Target, a Rieske domain-containing protein from Porphyromonas sp. COT-239 OH1446: MPVHYELHLADPRFRPLSTPGGVVLITQAETSIDALGLGGLIVVRSPLEADRFFAYDLACPLERSREHRLHLDELEAVCETCHSHFDLLSGHGAPLSGPAESPLGRYRALYDRDRGVVSIRP

Starting binder, a 64-residue minibinder: MFNKNYTKEERILLEMKQESIEKFAVVKESRGSEESNKEELRLKMRLLRIMMRNYERFRERIMQ

Folding the sequences together gives this model.
Amino acid sequence: MPVHYELHLADPRFRPLSTPGGVVLITQAETSIDALGLGGLIVVRSPLEADRFFAYDLACPLERSREHRLHLDELEAVCETCHSHFDLLSGHGAPLSGPAESPLGRYRALYDRDRGVVSIRP
Amino acid sequence: MFNKNYTKEERILLEMKQESIEKFAVVKESRGSEESNKEELRLKMRLLRIMMRNYERFRERIMQ
């Protein structure tokens, strides 16, 4: 999927990413070059490595449409249509329960420490 | 574990095991360090327990 987004860590919307295991959802494009994959983006700060982030597509990999965005239940992504649950913490988006057999769509999260920016790319 | 013909799911399972189980021992060993970061350490330990549980949940799905 086309993906292009710059996440500025100083933005109060993204304050959860200052904490290990913190999670944010991105559903609004902000510039003309932004692309948010199929359903939007899930971005997670690695629970173990201080300068590492994970990025996933917010669309359910079974339903694969914008009408079936995942939502957060604590530290899992959940599809309200098929009731699949997905891991967010290990960087793979692995299916944990329910009918989905494929992991979440994954994107690269590239951290620029000097700029305080996480760049999300395919 | 060293089988070069791992499926995508088996590779994910191996990496989840490395992230949760092996890193758990490293974080647990650092518990005796400075008390100024005890709250962050408790958070990391909670997160690691969740990661280990999720590894087992995924493992059970693959092994069926």

The site is mostly loops. The binder's first helix lies against target Leu48, Ser90 and His92. Its second helix runs past target Pro20 and Leu89, the acidic Glu76 and Asp87, and the loop from Ala94 to Ala100. All structures and binding changes here come from computation, not measurement.

Mutations are always in the binder. Each variant is built on and compared with the reference, the best design so far.

The first variant combines Glu22Arg, Lys23Tyr and Arg57Asn. Glu22 has no steady contact, Lys23 rests on target Leu48, and Arg57 pairs with target Glu76 and touches Leu96. Binding is predicted to improve, and this becomes the reference. Arg22, Tyr23 and the binder's Glu19 all pack on Leu48, and Glu19 no longer sits near the like-charged target Glu49. Asn57 keeps only the Leu96 contact. Better cover for the hydrophobic Leu48 may outweigh the lost salt bridge.

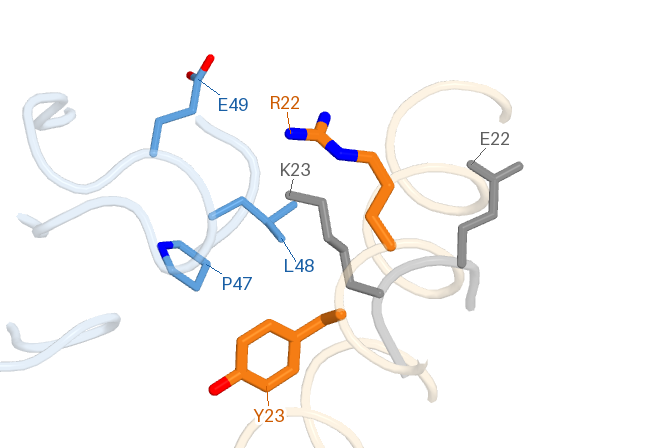
Lys23Tyr and Glu22Arg by target Pro47, Leu48 and Glu49, with the old binder laid onto the new pose (old side chains gray, new orange, target blue). Throughout, dashed lines are the polar contacts of just the one model drawn; a bond that most other predictions lack is treated as absent in the text.

Ile12Val, Glu15Lys and Phe58Asn change both helices. Ile12 packs on target His92, Glu15 hydrogen-bonds to it, and Phe58 lies on target Ala94 and Pro95. In silico, affinity falls far below the reference. No reliable pose emerges. Charge reversal beside His92 and loss of the ring are both plausible causes.

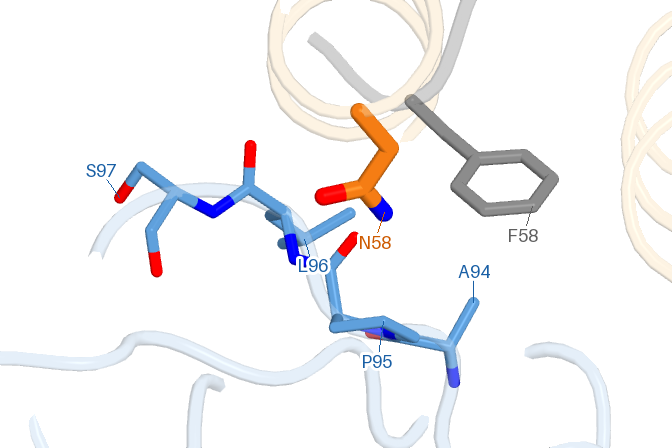
Phe58Asn modelled on the reference pose, by target Ala94 to Ser97.

Ile12Arg and Glu15Asn alter the same His92 contacts, alongside Arg61Ser. Arg61 packs on target Pro95 and hydrogen-bonds to the backbone of Gly98 and Ala100. In short, the prediction is much worse. The binder cannot be placed with confidence. Serine is probably too short to reach that backbone, though the changes at His92 may also matter.

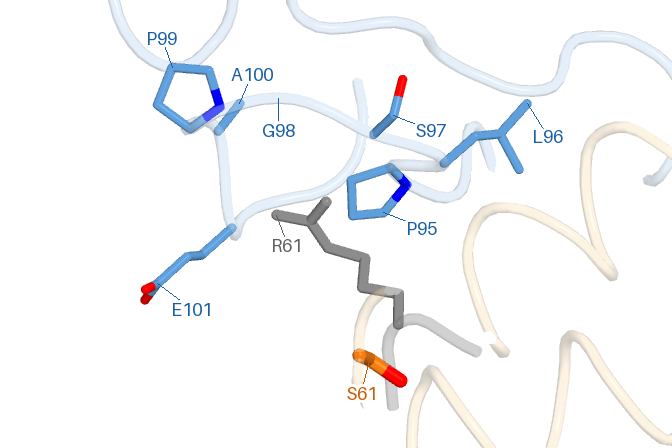
Arg61Ser modelled on the reference pose, by target Pro95 to Glu101.

Glu15Asp shortens the acid bonded to target His92, while Asn37Ser changes a loop residue with no steady contact. Binding-wise, the variant is predicted to be improved, and both mutations carry forward. Asp15 keeps the hydrogen bond and also packs on His92, while Ser37 makes no lasting contact. The shorter acid may fit more snugly, but it is not tested alone.

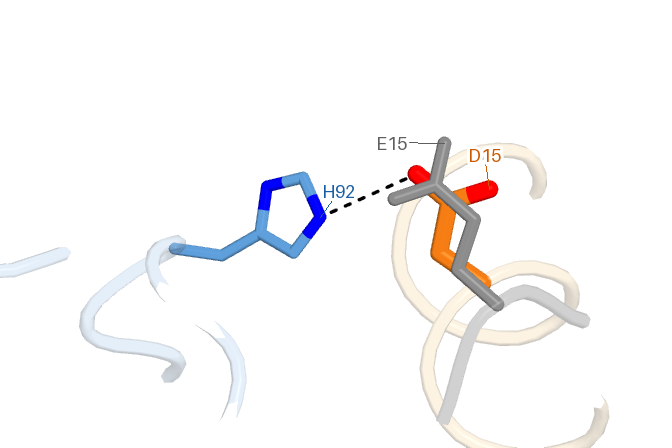
Glu15Asp beside target His92.

Asp15Val, Glu19Ala and Arg22Ile replace charged residues along the first helix. Asp15 holds target His92, Glu19 touches Leu48 and Ser90, and Arg22 touches Leu48. Computed affinity declines sharply, and the pose is uncertain. Valine's side chain cannot hydrogen-bond and alanine has little reach, which may loosen this helix.

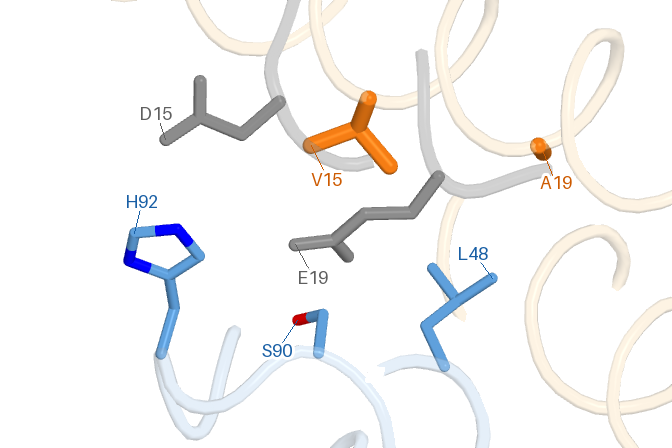
Glu19Ala and Asp15Val modelled on the reference pose, by target Leu48, Ser90 and His92.

Next come Glu19Leu, Arg53His and Arg61Gln. Glu19 lies on target Leu48 and Ser90, Arg53 forms a salt bridge with Glu76, and Arg61 binds the Gly98 and Ala100 backbone. The predicted verdict is far worse, with no dependable pose. Histidine and glutamine lack arginine's length and steady positive charge, so both anchors may be lost.

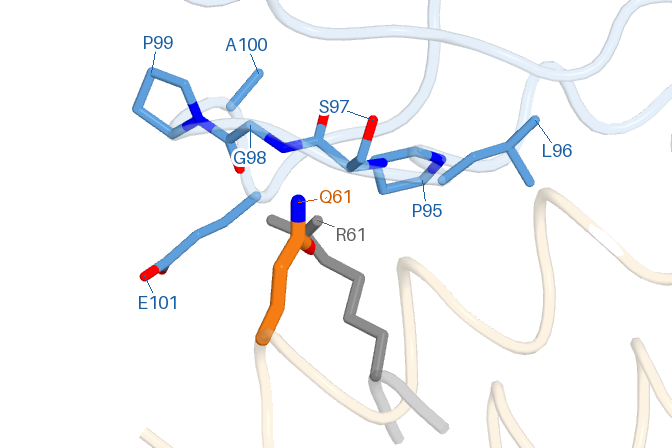
Arg61Gln modelled on the reference pose, by target Pro95 to Glu101.

Arg46Lys, Phe58Gln and Arg61Tyr all fall on the second helix. Arg46 pairs with target Glu74, while Phe58 and Arg61 hold the loop around Pro95. Modelled binding is severely impaired, and no convincing complex forms. Lysine preserves the charge, so the two changes facing the loop are the likelier causes.

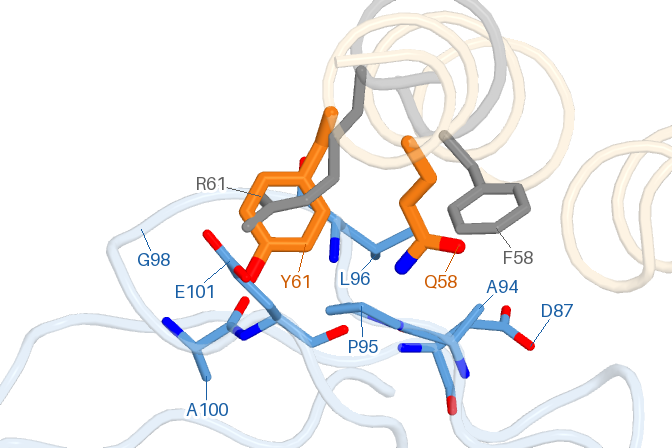
Arg61Tyr and Phe58Gln modelled on the reference pose, by target Asp87, Ala94 to Leu96, Gly98, Ala100 and Glu101.

Arg22His, Leu47Thr and Ile50Met alter packing contacts. Arg22 touches target Leu48, Leu47 touches Pro20 and Leu89, and Ile50 touches Leu75 and Leu89. In silico, affinity drops steeply. His22 stays on Leu48, Thr47 shifts to target Pro47, and Met50 keeps only Leu75. The salt bridge from binder Arg46 to target Glu74 also disappears. Weaker hydrophobic packing around Leu89 is a likely reason.

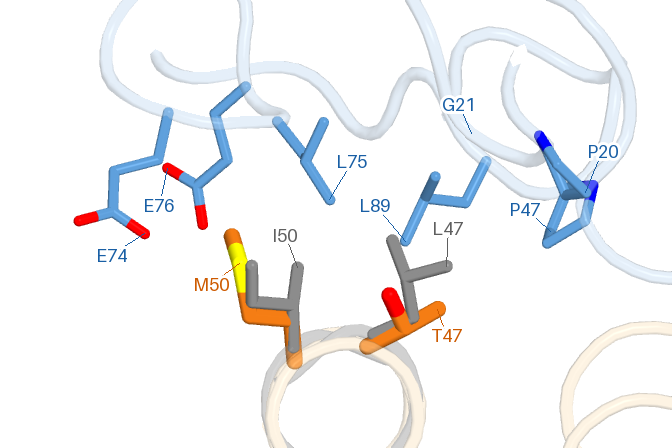
Leu47Thr and Ile50Met by target Pro20, Gly21, Pro47, Glu74 to Glu76 and Leu89.

Lys17Gly, Glu19Gln and Phe58Tyr come together. Lys17 has no steady contact, Glu19 packs on target Leu48 and Ser90, and Phe58 on Ala94 and Pro95. In a word, the prediction is better, and this is the new reference. Gln19 and Tyr58 keep that packing, and Gly17 stays out of contact. Gln19 adds a hydrogen bond to the Ser90 backbone. Its amide can donate where a carboxylate cannot, which may explain the gain, though no variant isolates it.

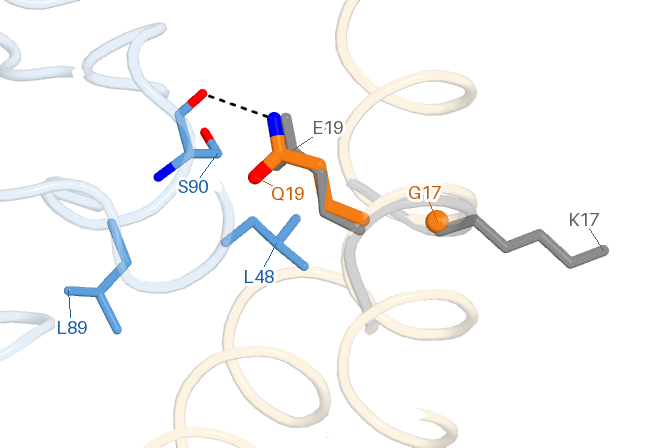
Glu19Gln and Lys17Gly, with target Leu48, Leu89 and Ser90.

Arg22Lys, Arg42Gln and Asn54Gln follow. Arg22 rests on target Leu48, Arg42 has no steady partner, and Asn54 hydrogen-bonds to Asp87 and packs on it and Leu96. Predicted binding is essentially unchanged, so the reference stays. Lys22 only grazes Leu48, and Gln42 remains unengaged. Gln54 keeps the packing but bonds to the Leu75 backbone instead, and binder Arg61 gains a bond to the Pro95 backbone. These gains and losses may cancel.

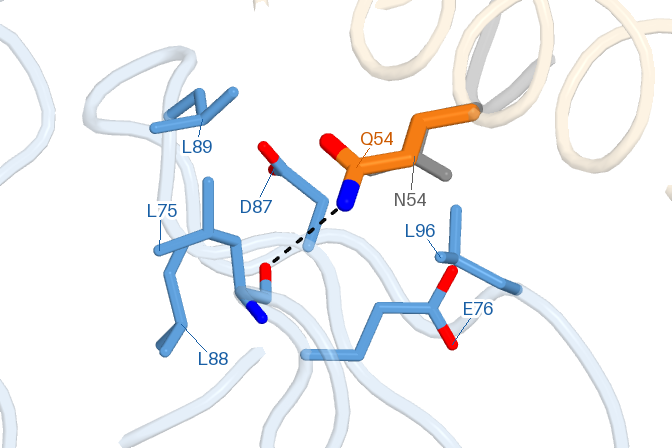
Asn54Gln by target Leu75, Glu76, Asp87 to Leu89 and Leu96.

Asp15Glu restores the original acid, alongside Leu47Asn and Ile50Thr. Asp15 holds target His92, Leu47 packs on Pro20, and Ile50 on Leu75 and Leu89. Computed affinity ends up far below the reference. The binder adopts a different pose in which none of the new residues makes steady contact. Earlier references accommodate Glu15, so polar residues facing the hydrophobic patch are the likelier cause.

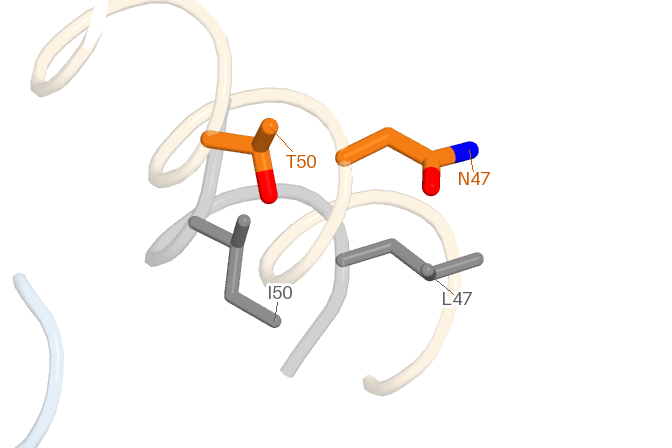
Leu47Asn and Ile50Thr, with the old binder laid onto the new pose and no target residue near enough to draw.

Ile12Thr, Val26Gln and Glu60Asn sit toward the interface's edges. Ile12 packs on target His92, Val26 just brushes Leu48, and Glu60 has no steady contact. The prediction is neutral, and none is kept. Thr12 still packs on His92, Gln26 hydrogen-bonds to the Leu48 backbone, and Asn60 stays free. The contacts do not explain why the added bond brings no gain.

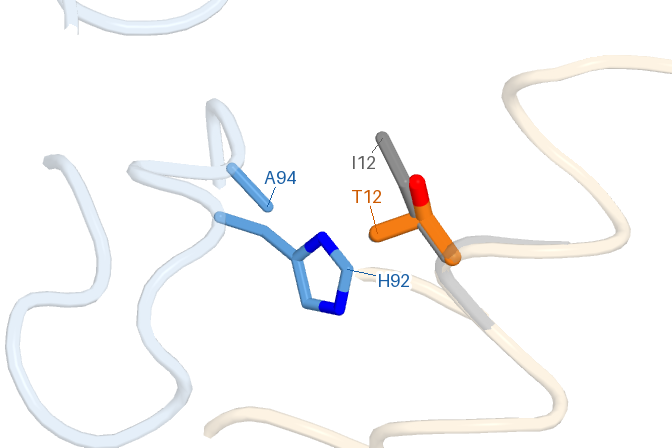
Ile12Thr by target His92 and Ala94.

Gln19Glu is combined with Asn54Tyr and Arg61Asn. Gln19 bonds to the target's Ser90 backbone and Asn54 to Asp87, while Arg61 packs on Pro95 and Ser97 and bonds to Gly98 and Ala100. Binding-wise, the model finds the variant badly impaired, without a trustworthy pose. Earlier references tolerate Glu19, which points to crowding by tyrosine or the loss of arginine.

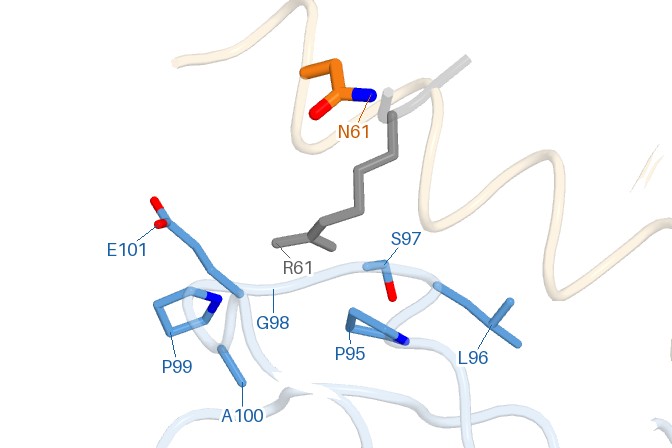
Arg61Asn modelled on the reference pose, by target Pro95 to Glu101.

Phe24Tyr changes a residue with no steady contact, and Arg61Val changes the one bonded to the target's Gly98 and Ala100 backbone. In silico, affinity declines greatly, and the placement is unreliable. Valine's side chain cannot make those bonds. Because the other mutation is conservative and off the interface, this is the strongest hint that Arg61 is needed.

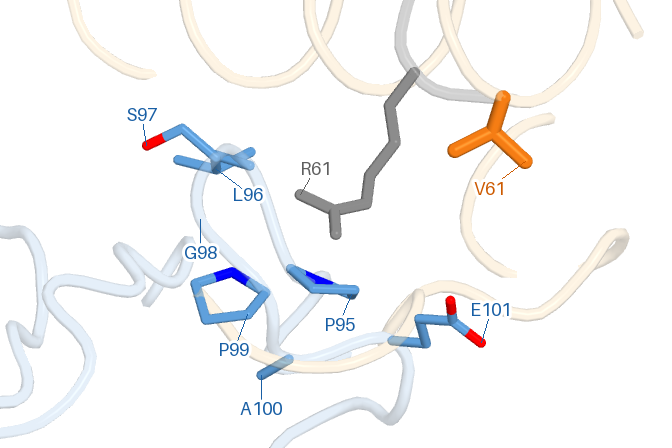
Arg61Val modelled on the reference pose, by target Pro95 to Glu101.

Ile12Asn, Met51Trp and Arg53Lys are tried together. Ile12 touches target His92, Met51 touches Leu89, and Arg53 forms salt bridges with Glu74 and Glu76. Summed up, the prediction is much worse, with no settled pose. Tryptophan may be too bulky, and lysine may span the acids less well than arginine.

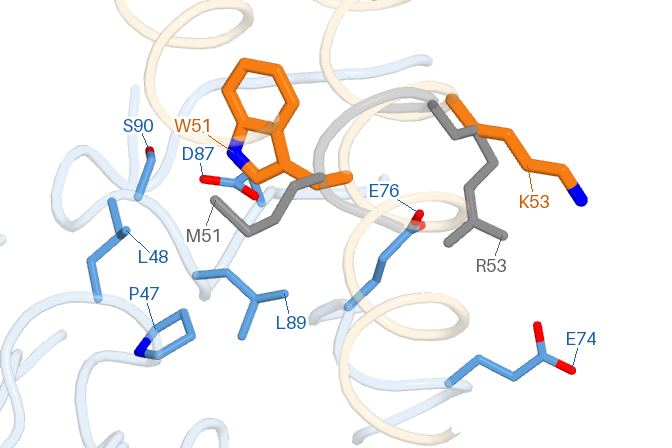
Met51Trp and Arg53Lys modelled on the reference pose, by target Pro47, Leu48, Glu74, Glu76, Asp87, Leu89 and Ser90.

Val26Gln returns with Asn54His. Val26 grazes target Leu48, and Asn54 bonds to Asp87 and packs on Leu96. Modelled binding is about level, so the reference stands. Gln26 again bonds to the Leu48 backbone, and His54 keeps asparagine's contacts while adding a bond to Glu76. Binder Arg61 gains contacts with Pro95 and Leu96, but binder Met16 and Met51 lose target Asp87 and Leu89 respectively, possibly offsetting the gains.

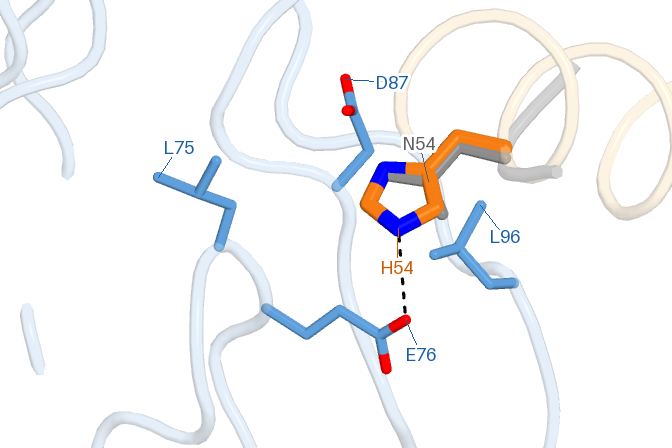
Asn54His by target Leu75, Glu76, Asp87 and Leu96.

The best design carries Glu15Asp, Lys17Gly, Glu19Gln, Glu22Arg, Lys23Tyr, Asn37Ser, Arg57Asn and Phe58Tyr. It has a confidently modelled interface and is predicted to bind far better than the start.

Final binder: MFNKNYTKEERILLDMGQQSIRYFAVVKESRGSEESSKEELRLKMRLLRIMMRNYENYRERIMQ

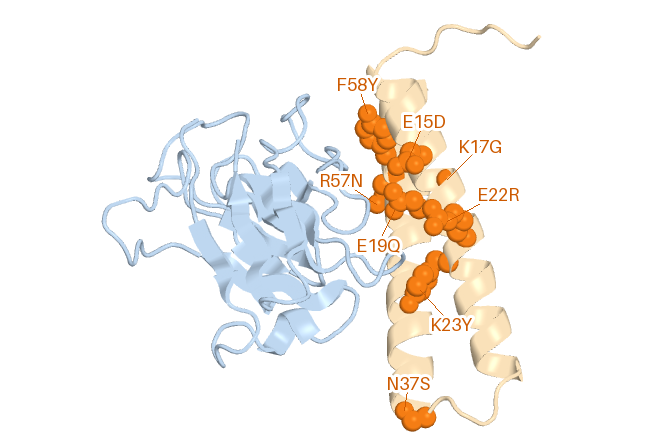
The final complex, with the target pale blue, the binder pale orange and side chains that differ from the start as orange spheres.

Since mutations come in groups, preferences at single positions are inferences. On the first helix, the predictions favor a short acid at 15 for target His92, glutamine at 19 for the Ser90 backbone, and Arg22 and Tyr23 over Leu48. On the second, they favor hydrophobic Leu47, Ile50 and Met51 against target Pro20, Leu75 and Leu89, and arginine at 53 for Glu74 and Glu76. Position 54 suits a modestly sized hydrogen-bond donor near target Asp87, and 58 an aromatic ring on Ala94 and Pro95. Arginine at 61 holds the Gly98 and Ala100 backbone.

The predictions weigh against replacing Arg61 or Arg53, removing the acid at 15 or the ring at 58, making 47 and 50 polar, and putting large aromatics at 51 or 54. Every variant containing such a change is computed to bind far worse.